Side-chain swaps in a nanobody against a Myxococcales endonuclease domain-containing protein

The starting design is a 120-residue nanobody: QVQLQESGGGLVQPGGSLRLSCAASGLDISRRLASWYRQAPGKERELVATTFRDDGSTQYADSVKGRFTISRDNAKNTVSLQMNSLKPEDTAVYYCNLRNLEITLSGNYWGQGTQVTVSS

It sits against an endonuclease domain-containing protein from a Myxococcales bacterium: MTDNGSVSARNQLARHHLLLQRAAQHRANPTPAERQLWWLLRAKQQGAWFRRQHVVGEFIVDFVALTPRLVVEVDGSAHRTRATADARRDRWLARQGYRVLRVSNAEVLSSPQDVAALVRQALAP

Predicted complex (target, then binder):
């Protein structure tokens, strides 16, 4: 007879494991914009260490600095079909002290230095 | 229909001041990150100033710190850039930019630009 608390803990671990696997798949297969943005962020180039396709809580974020807390998301040209779920994620991230920046694929690919400058400003105290 | 209208540019002598204004219609600036960018002829566009929605903080390019002040007026739905101690190197077209911080609000919007010329 399995303990309900033990089953719940195993279910949470299983869900977390699936998130980690999905994050690893995303890191292995970046979009062109994600690749370009990573080239701008990696190696502390903008003043903070970023992780890509990182699990934060129950969400996978495109890029995150943990100190200071900044999430950078690359939004596609697709519009707000998932607006409610994304709004809940953004509110949760804000409650955890994260600033969230959203940049489009077009901005990252066509105006990468604008994006880098905005990230630097968002990281400043 | 979203529109951003910059105004307040013009010709000014070095050391002078100008106040740029960005009036938004069709969207609520209180829910957006607002920035001013500038582009001089033959140069890449650069970020000048940002005011963040989440804590109201402001950030500036090093070249304008202490001289420029970004502000917003939610009641008038406007974002402004007060530019003091202007220098010839501040000559550029200045663009207002509003960016969605919340996923429920779509859009990254640009104004048409306003020319600032600093010459003696």
């Amino acid at each position: 007879m399995t303990d309900n608390g033990s089953v719940s803990a195993r279910n949470q671990l299983a869900r977390h494991h699936l998130l980690l696997q999905r994050a690893a798949q995303h890191r292995a297969n970046p979009t062109p914009a994600e690749r370009q943005l990573w080239w701008l962020l990696r190696a502390k180039q903008q003043g903070a260490w970023f992780r890509r396709q990182h699990v934060v809580g129950e969400f996978i974020v495109d890029f995150v600095a943990l100190t200071p807390r900044l999430v950078v998301e690359v939004d596609g040209s697709a519009h707000r079909t998932r607006a409610t779920a994304d709004a809940r994620r953004d509110r949760w991230l804000a409650r955890q002290g994260y600033r969230v920046l959203r940049v489009s694929n077009a901005e990252v690919l066509s105006s990468p230095q604008d994006v880098a400058a905005l990230v630097r400003q968002a990281l400043a105290p | 229909q979203v529109q951003l209208q910059e105004s307040g540019g013009g010709l000014v002598q070095p050391g002078g001041s100008l106040r740029l204004s960005c009036a938004a219609s069709g969207l609520d600036i209180s829910r957006r990150l607002a920035s001013w960018y500038r582009q001089a002829p033959g140069k890449e566009r650069e970020l000048v100033a940002t005011t963040f929605r989440d804590d109201g903080s402001t950030q500036y390019a090093d070249s304008v710190k202490g001289r420029f002040t970004i502000s917003r007026d939610n009641a008038k739905n406007t974002v402004s850039l007060q530019m003091n101690s202007l220098k010839p190197e501040d000559t550029a077209v200045y663009y207002c930019n509003l960016r969605n911080l919340e996923i429920t609000l779509s859009g990254n919007y640009w104004g048409q630009g306003t020319q600032v010329t600093v010459s003696s």

Numbering runs sequentially along each chain, with no antibody scheme. Every structure and binding outcome here is computed, and nothing is measured.

The binder's framework residues Tyr37, Arg45 and Leu47 meet a target helix spanning Asp114 to Gln121. Its CDR2 loop gathers around target Arg99 and Gln121, while CDR3 reaches target Asp90, Arg102 and Glu107. Each step swaps binder residues in the baseline, the best design so far.

Q: Binder Arg99 forms a salt bridge with target Glu107, hydrogen-bonds to the target's Arg102 backbone and rests against its Leu118. Is Arg99→Phe beneficial, detrimental or neutral?

A: Strongly detrimental, by prediction. No reliable pose emerges, probably because an aromatic ring supplies neither the charge nor the hydrogen bond.

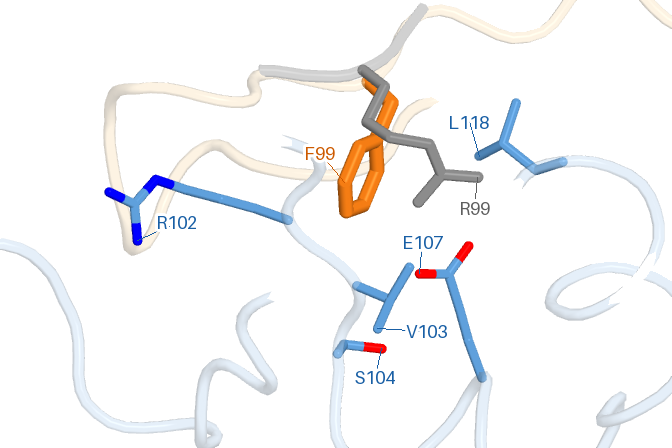
Arg99→Phe, with the old side chain gray, the new one orange, and target residues including Arg102, Glu107 and Leu118 blue. Each close-up shows one of several predicted models, with close polar atoms joined by dashes; some don't hold up in repeat predictions, and the text doesn't count them.

Q: Binder Asp55 pairs with target Arg99, while binder Arg99 and Asn108 both engage target Glu107. Is Asp55→Glu + Arg99→Leu + Asn108→Asp worth making?

A: Probably not; predicted binding falls sharply, and the placement is uncertain. Removing a positive charge and adding a negative one near target Glu107 may be responsible, though the swaps cannot be separated.

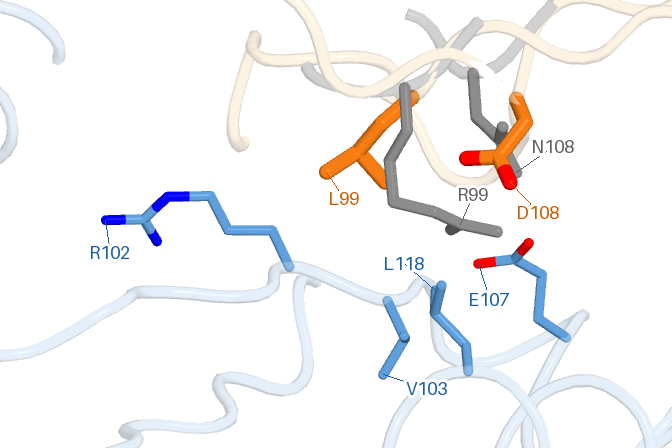
Arg99→Leu + Asn108→Asp with target Arg102, Val103, Glu107 and Leu118.

Q: Binder Asn100 only grazes target Arg102. Does the Asn100→Thr variant hold on more tightly?

A: Seemingly yes; predicted binding improves, and this becomes the baseline. Thr100 merely brushes target Val100, but the nanobody shifts. Binder Leu47 takes over from Tyr37 and Arg45 at target Asp114, and binder Leu33 reaches target Gln121. Branched threonine may favor a loop shape that seats differently.

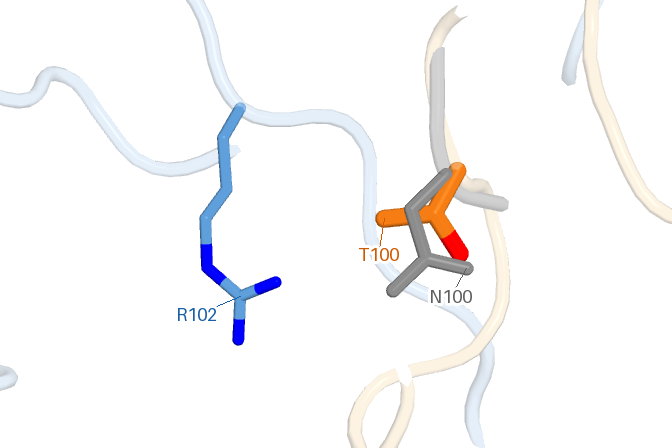
Asn100→Thr with target Arg102.

Q: Binder Leu33 lies against target Gln121, binder Phe52 skims target Arg99 and Gln121, and binder Arg99 retains both polar links. Which label fits Leu33→Val + Phe52→Tyr + Arg99→Lys: beneficial, detrimental or neutral?

A: Detrimental, with a large predicted loss and no dependable pose. Lysine keeps the charge but may not hold two partners as arginine's forked tip does. Either companion swap could also contribute.

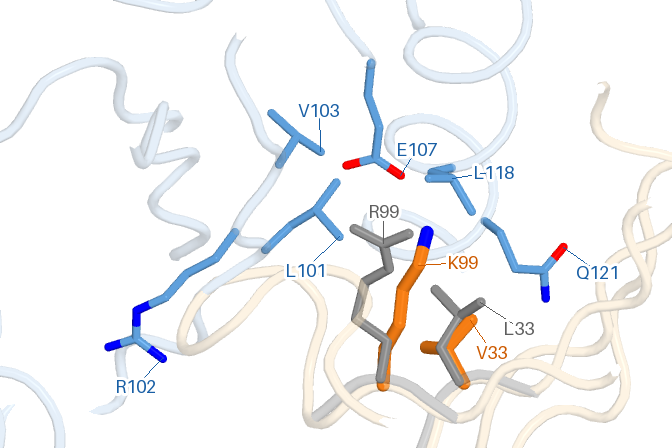
Leu33→Val + Arg99→Lys with target residues including Arg102, Glu107 and Gln121.

Q: Binder Ser106 has no lasting contact with the target. Is Ser106→Arg worth a try?

A: Probably not here; predicted binding drops steeply. The variant has no convincing placement, so contacts cannot explain the loss. This baseline may have trouble accommodating a long, charged side chain there.

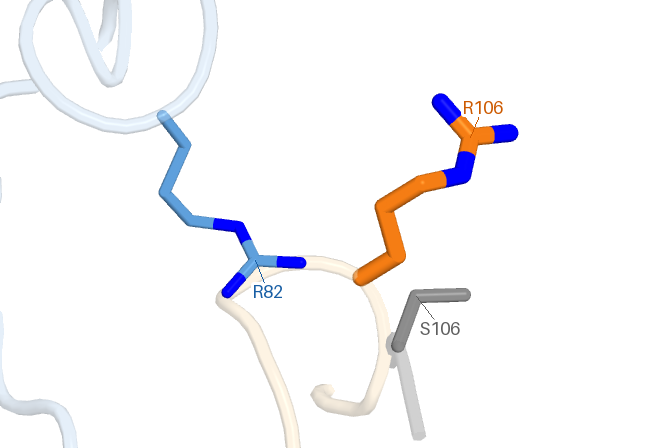
Ser106→Arg with target Arg82.

Q: Binder Leu101 nestles against the target's Arg99, Leu101 and Ala122 and pairs backbone to backbone with its Val100. Does Leu101→Ile tighten the grip?

A: Seemingly not; the modelled grip loosens greatly. Ile101 trades those contacts for a backbone hydrogen bond to target Arg102, and the pose shifts, restoring the original framework contacts. Branching next to the backbone probably spoils leucine's fit along the target strand.

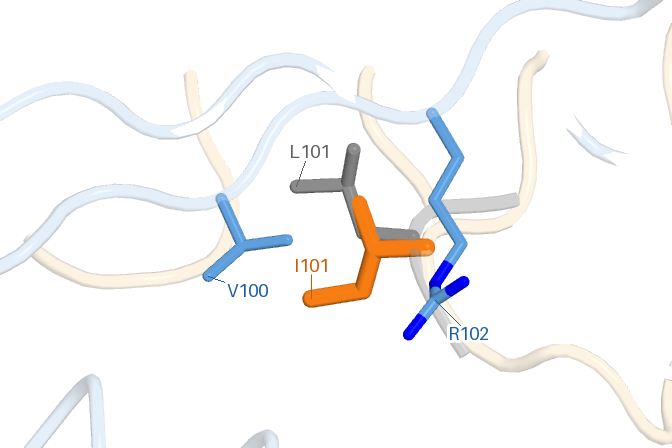
Leu101→Ile with target Val100 and Arg102.

Q: Binder Phe52 makes only glancing contact with target Arg99 and Gln121. Choose a label for Phe52→Ala: beneficial, detrimental or neutral?

A: Beneficial in the prediction, so it joins the baseline. Ala52 sits against target Gln121 and hydrogen-bonds to it through its own backbone. Dropping the ring likely allows a closer approach, although binder Arg53 now lies near the similarly charged target Arg99.

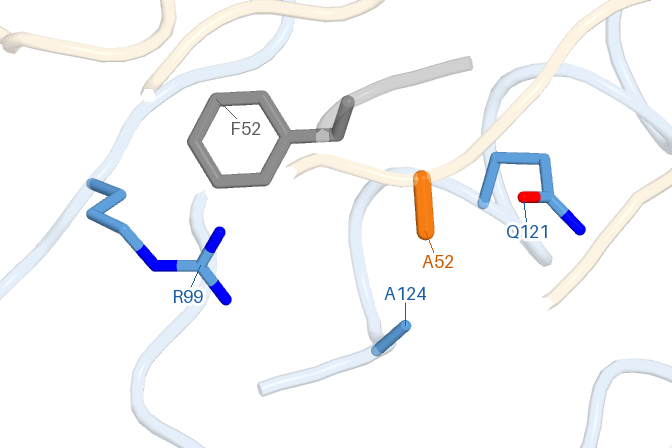
Phe52→Ala with target Arg99, Gln121 and Ala124.

Q: Binder Ser35 and Thr51 brush target Leu118 and Gln121 respectively, and binder Thr104 leans on target Asp90 and Arg91. Is Ser35→Gly + Thr51→Ala + Thr104→Ser worth it?

A: Probably not; binding is predicted to fall. Ser104 holds no steady contact, and binder Ile103 loses its backbone hydrogen bond to target Arg102, though binder Thr50 gains a bond to target Gln121. Thr104's methyl group may steady CDR3, but this step does not isolate it.

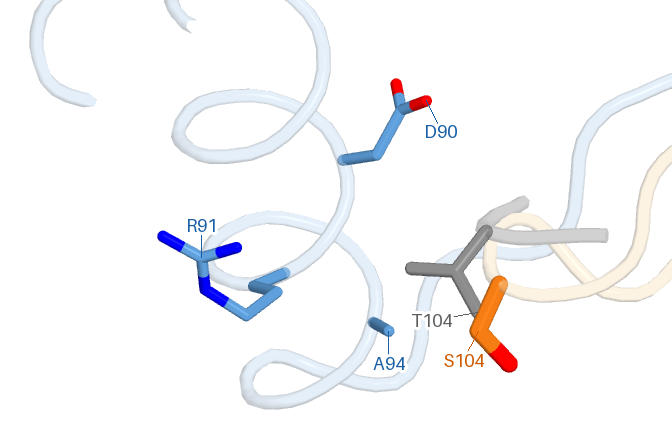
Thr104→Ser with target Asp90, Arg91 and Ala94.

Q: Binder Arg53 lies against target Arg99 despite their like charges, and hydrogen-bonds to the backbone of target Pro125. Does the Arg53→Trp variant hold more firmly?

A: Seemingly not; its predicted hold is far weaker, with no trustworthy pose. Losing the hydrogen bond or fitting a bulky ring may cost more than relieving the repulsion gains.

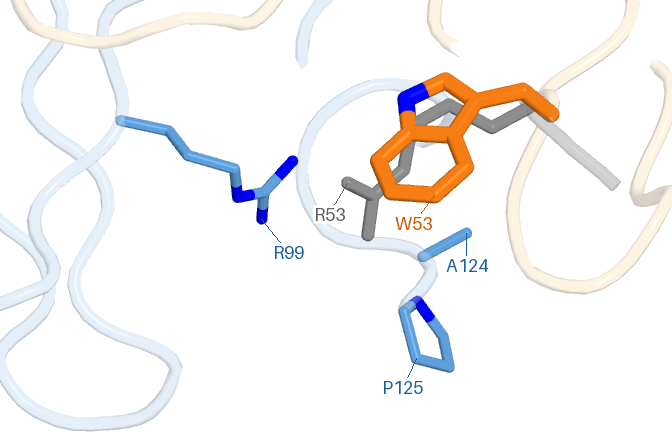
Arg53→Trp with target Arg99, Ala124 and Pro125.

Q: Binder Asp55 now only skims target Ala124 and Pro125. Is Asp55→Asn beneficial, detrimental or neutral?

A: Neutral, as computed, and the baseline stays. Asn55 has no consistent partner. With the starting salt bridge already gone, the charge here probably matters little.

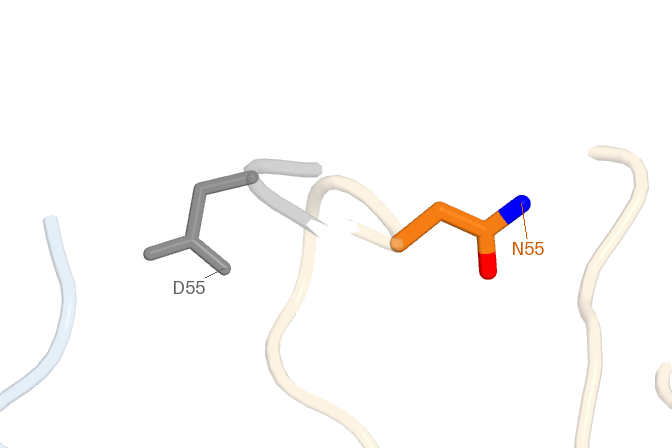
Asp55→Asn, with no target residue close enough to draw.

Q: Binder Ser57 hydrogen-bonds to target Gln121. Binder Ile103 touches target Asp90, Leu93, Ala94 and Val100, and its backbone bonds to target Arg102, which binder Ser106 grazes. Is Ser57→Asn + Ile103→Val + Ser106→Arg worth making?

A: Probably, yes. A gain in binding is predicted, and all three enter the baseline. Asn57 bonds to target Gln121 through both side chain and backbone. Val103 keeps isoleucine's contacts and adds target Tyr98 and Arg99. Arg106 forms salt bridges with target Glu73 and Asp90, despite nearby target Arg89 and Arg102.

Ser106→Arg alone fares very badly on an earlier baseline, so its value seems to depend on context. Perhaps the smaller binder Val103 or Ala52 lets it reach those acids, but no single swap can take the credit.

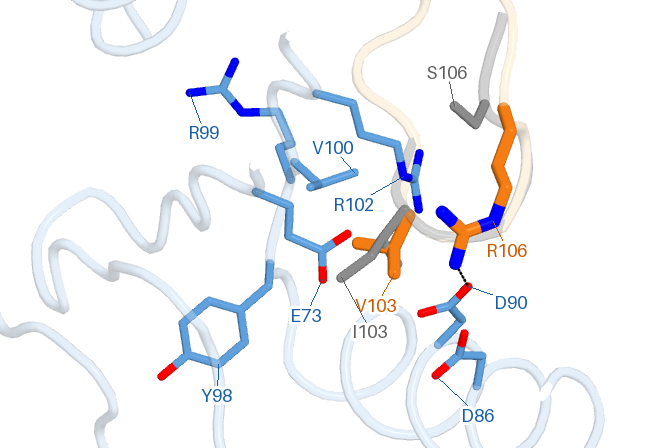
Ile103→Val + Ser106→Arg with target residues including Glu73, Asp90, Tyr98 and Arg102.

Q: Binder Thr104 rests on target Asp90. Does Thr104→Leu give a tighter hold?

A: Seemingly not; the predicted grip stays similar, and threonine remains. Leu104 also reaches target Arg91 and Ala94, but a greasy side chain may gain little on this largely charged patch of helix.

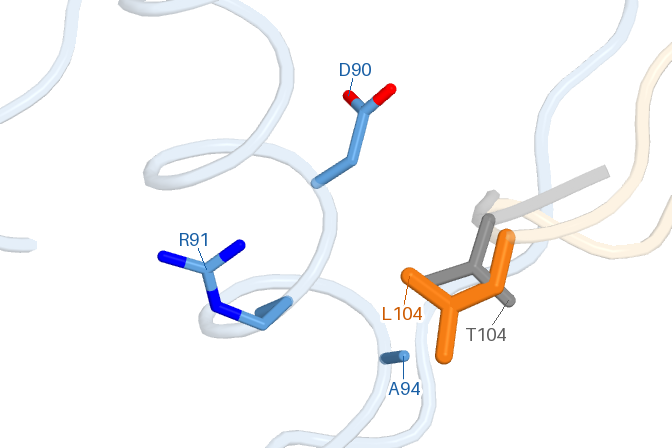
Thr104→Leu with target Asp90, Arg91 and Ala94.

Q: Binder Ser35 just reaches target Leu118. Would you call Ser35→Tyr beneficial, detrimental or neutral?

A: Detrimental, by a wide predicted margin. Tyr35 presses against target Leu118, but binder Leu33 and Thr50 lose that residue, and Thr50 also loses target Ala117. The ring probably crowds its neighbors off the helix.

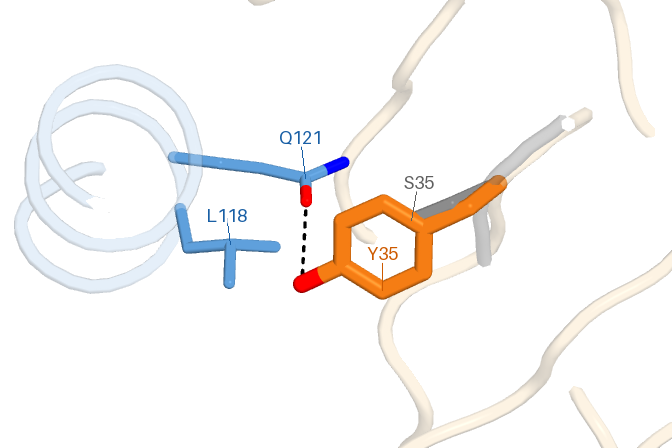
Ser35→Tyr with target Leu118 and Gln121.

Q: Binder Thr50 lies across target Ala117, Leu118 and Gln121. Is Thr50→Gly worth it?

A: Not for binding; little change is expected, and the baseline stands. Gly50 only grazes target Gln121, whose hydrogen bond to the binder backbone moves from Ala52 to Thr51. Binder Leu33 trades target Leu118 for Ala122. These adjustments may offset the lost packing.

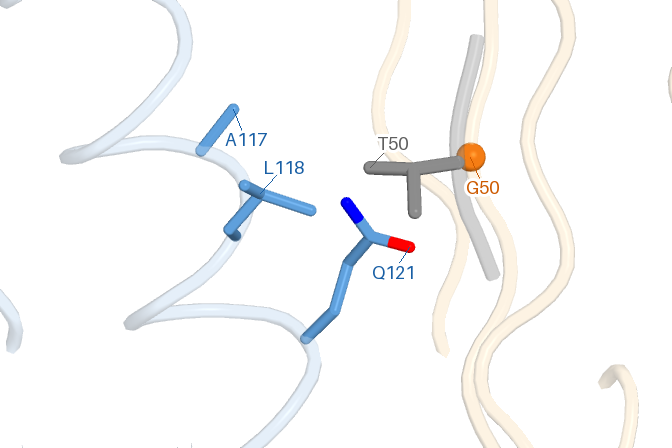
Thr50→Gly with target Ala117, Leu118 and Gln121.

Q: Binder Thr51 brushes target Gln121, binder Glu102 skims target Val100 and Arg102, and binder Arg99 holds target Glu107 and Arg102. Does Thr51→Leu + Arg99→Leu + Glu102→Trp grip more tightly?

A: Seemingly not; predicted binding is far weaker, with no clear pose. Leucine cannot make arginine's polar links, a likely cause, though the other swaps may add to the damage.

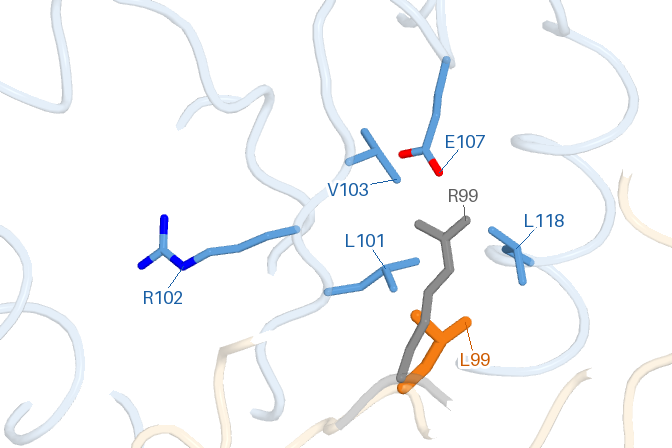
Arg99→Leu with target residues including Arg102, Glu107 and Leu118.

Q: Binder Arg99 still links target Glu107 and the target's Arg102 backbone. Is Arg99→Asn beneficial, detrimental or neutral?

A: Severely detrimental, according to the prediction. Asn99 loses both links and scarcely reaches target Leu101 and Arg102. Together with the other replacements, this suggests the site needs arginine's combination of length, charge and hydrogen-bond donors.

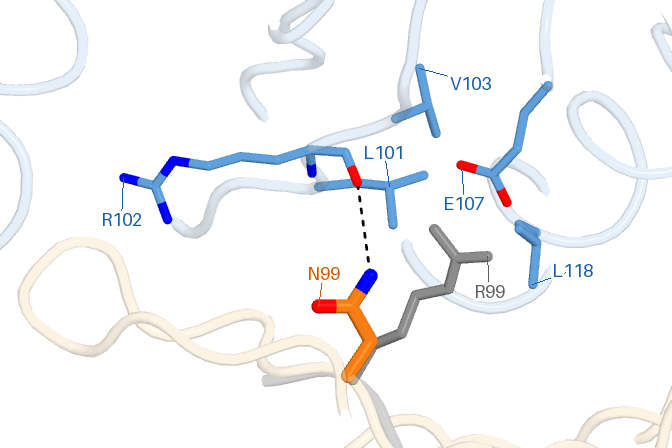
Arg99→Asn with target residues including Leu101, Arg102 and Glu107.

The best design, predicted to bind far better than the start, carries Phe52→Ala + Ser57→Asn + Asn100→Thr + Ile103→Val + Ser106→Arg: QVQLQESGGGLVQPGGSLRLSCAASGLDISRRLASWYRQAPGKERELVATTARDDGNTQYADSVKGRFTISRDNAKNTVSLQMNSLKPEDTAVYYCNLRTLEVTLRGNYWGQGTQVTVSS

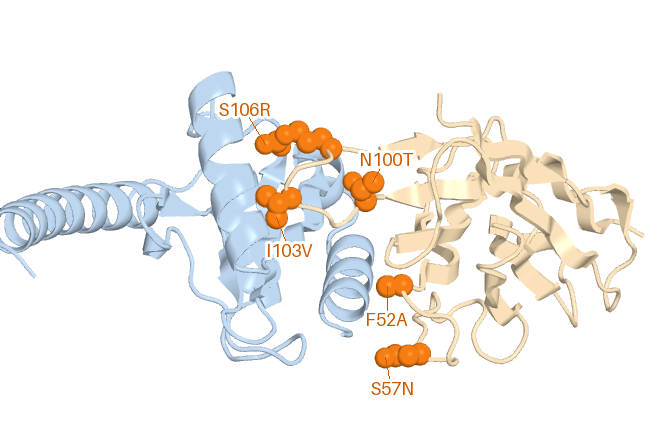
The final complex, with the target pale blue, the binder pale orange and side chains that differ from the start as orange spheres.

For this target, the predictions favor a CDR3 fitted along the strand bearing target Val100 and Arg102. On the binder, that means arginine at 99 to reach target Glu107, threonine at 100, and leucine rather than isoleucine at 101. Binder Val103 adds compact packing and Arg106 meets target Glu73 and Asp90, though both are supported only as a set with binder Asn57.

Around target Leu118 and Gln121, the predictions favor small side chains at binder positions 35 and 52, a hydrogen-bonding one at 57, and keeping Leu33 and Leu47 against the helix. The binder tolerates glycine at 50, asparagine at 55 and leucine at 104 without predicted gain. The changes to avoid are replacing binder Arg99, placing a large ring at 35 or 53, and trimming 35, 51 and 104 together.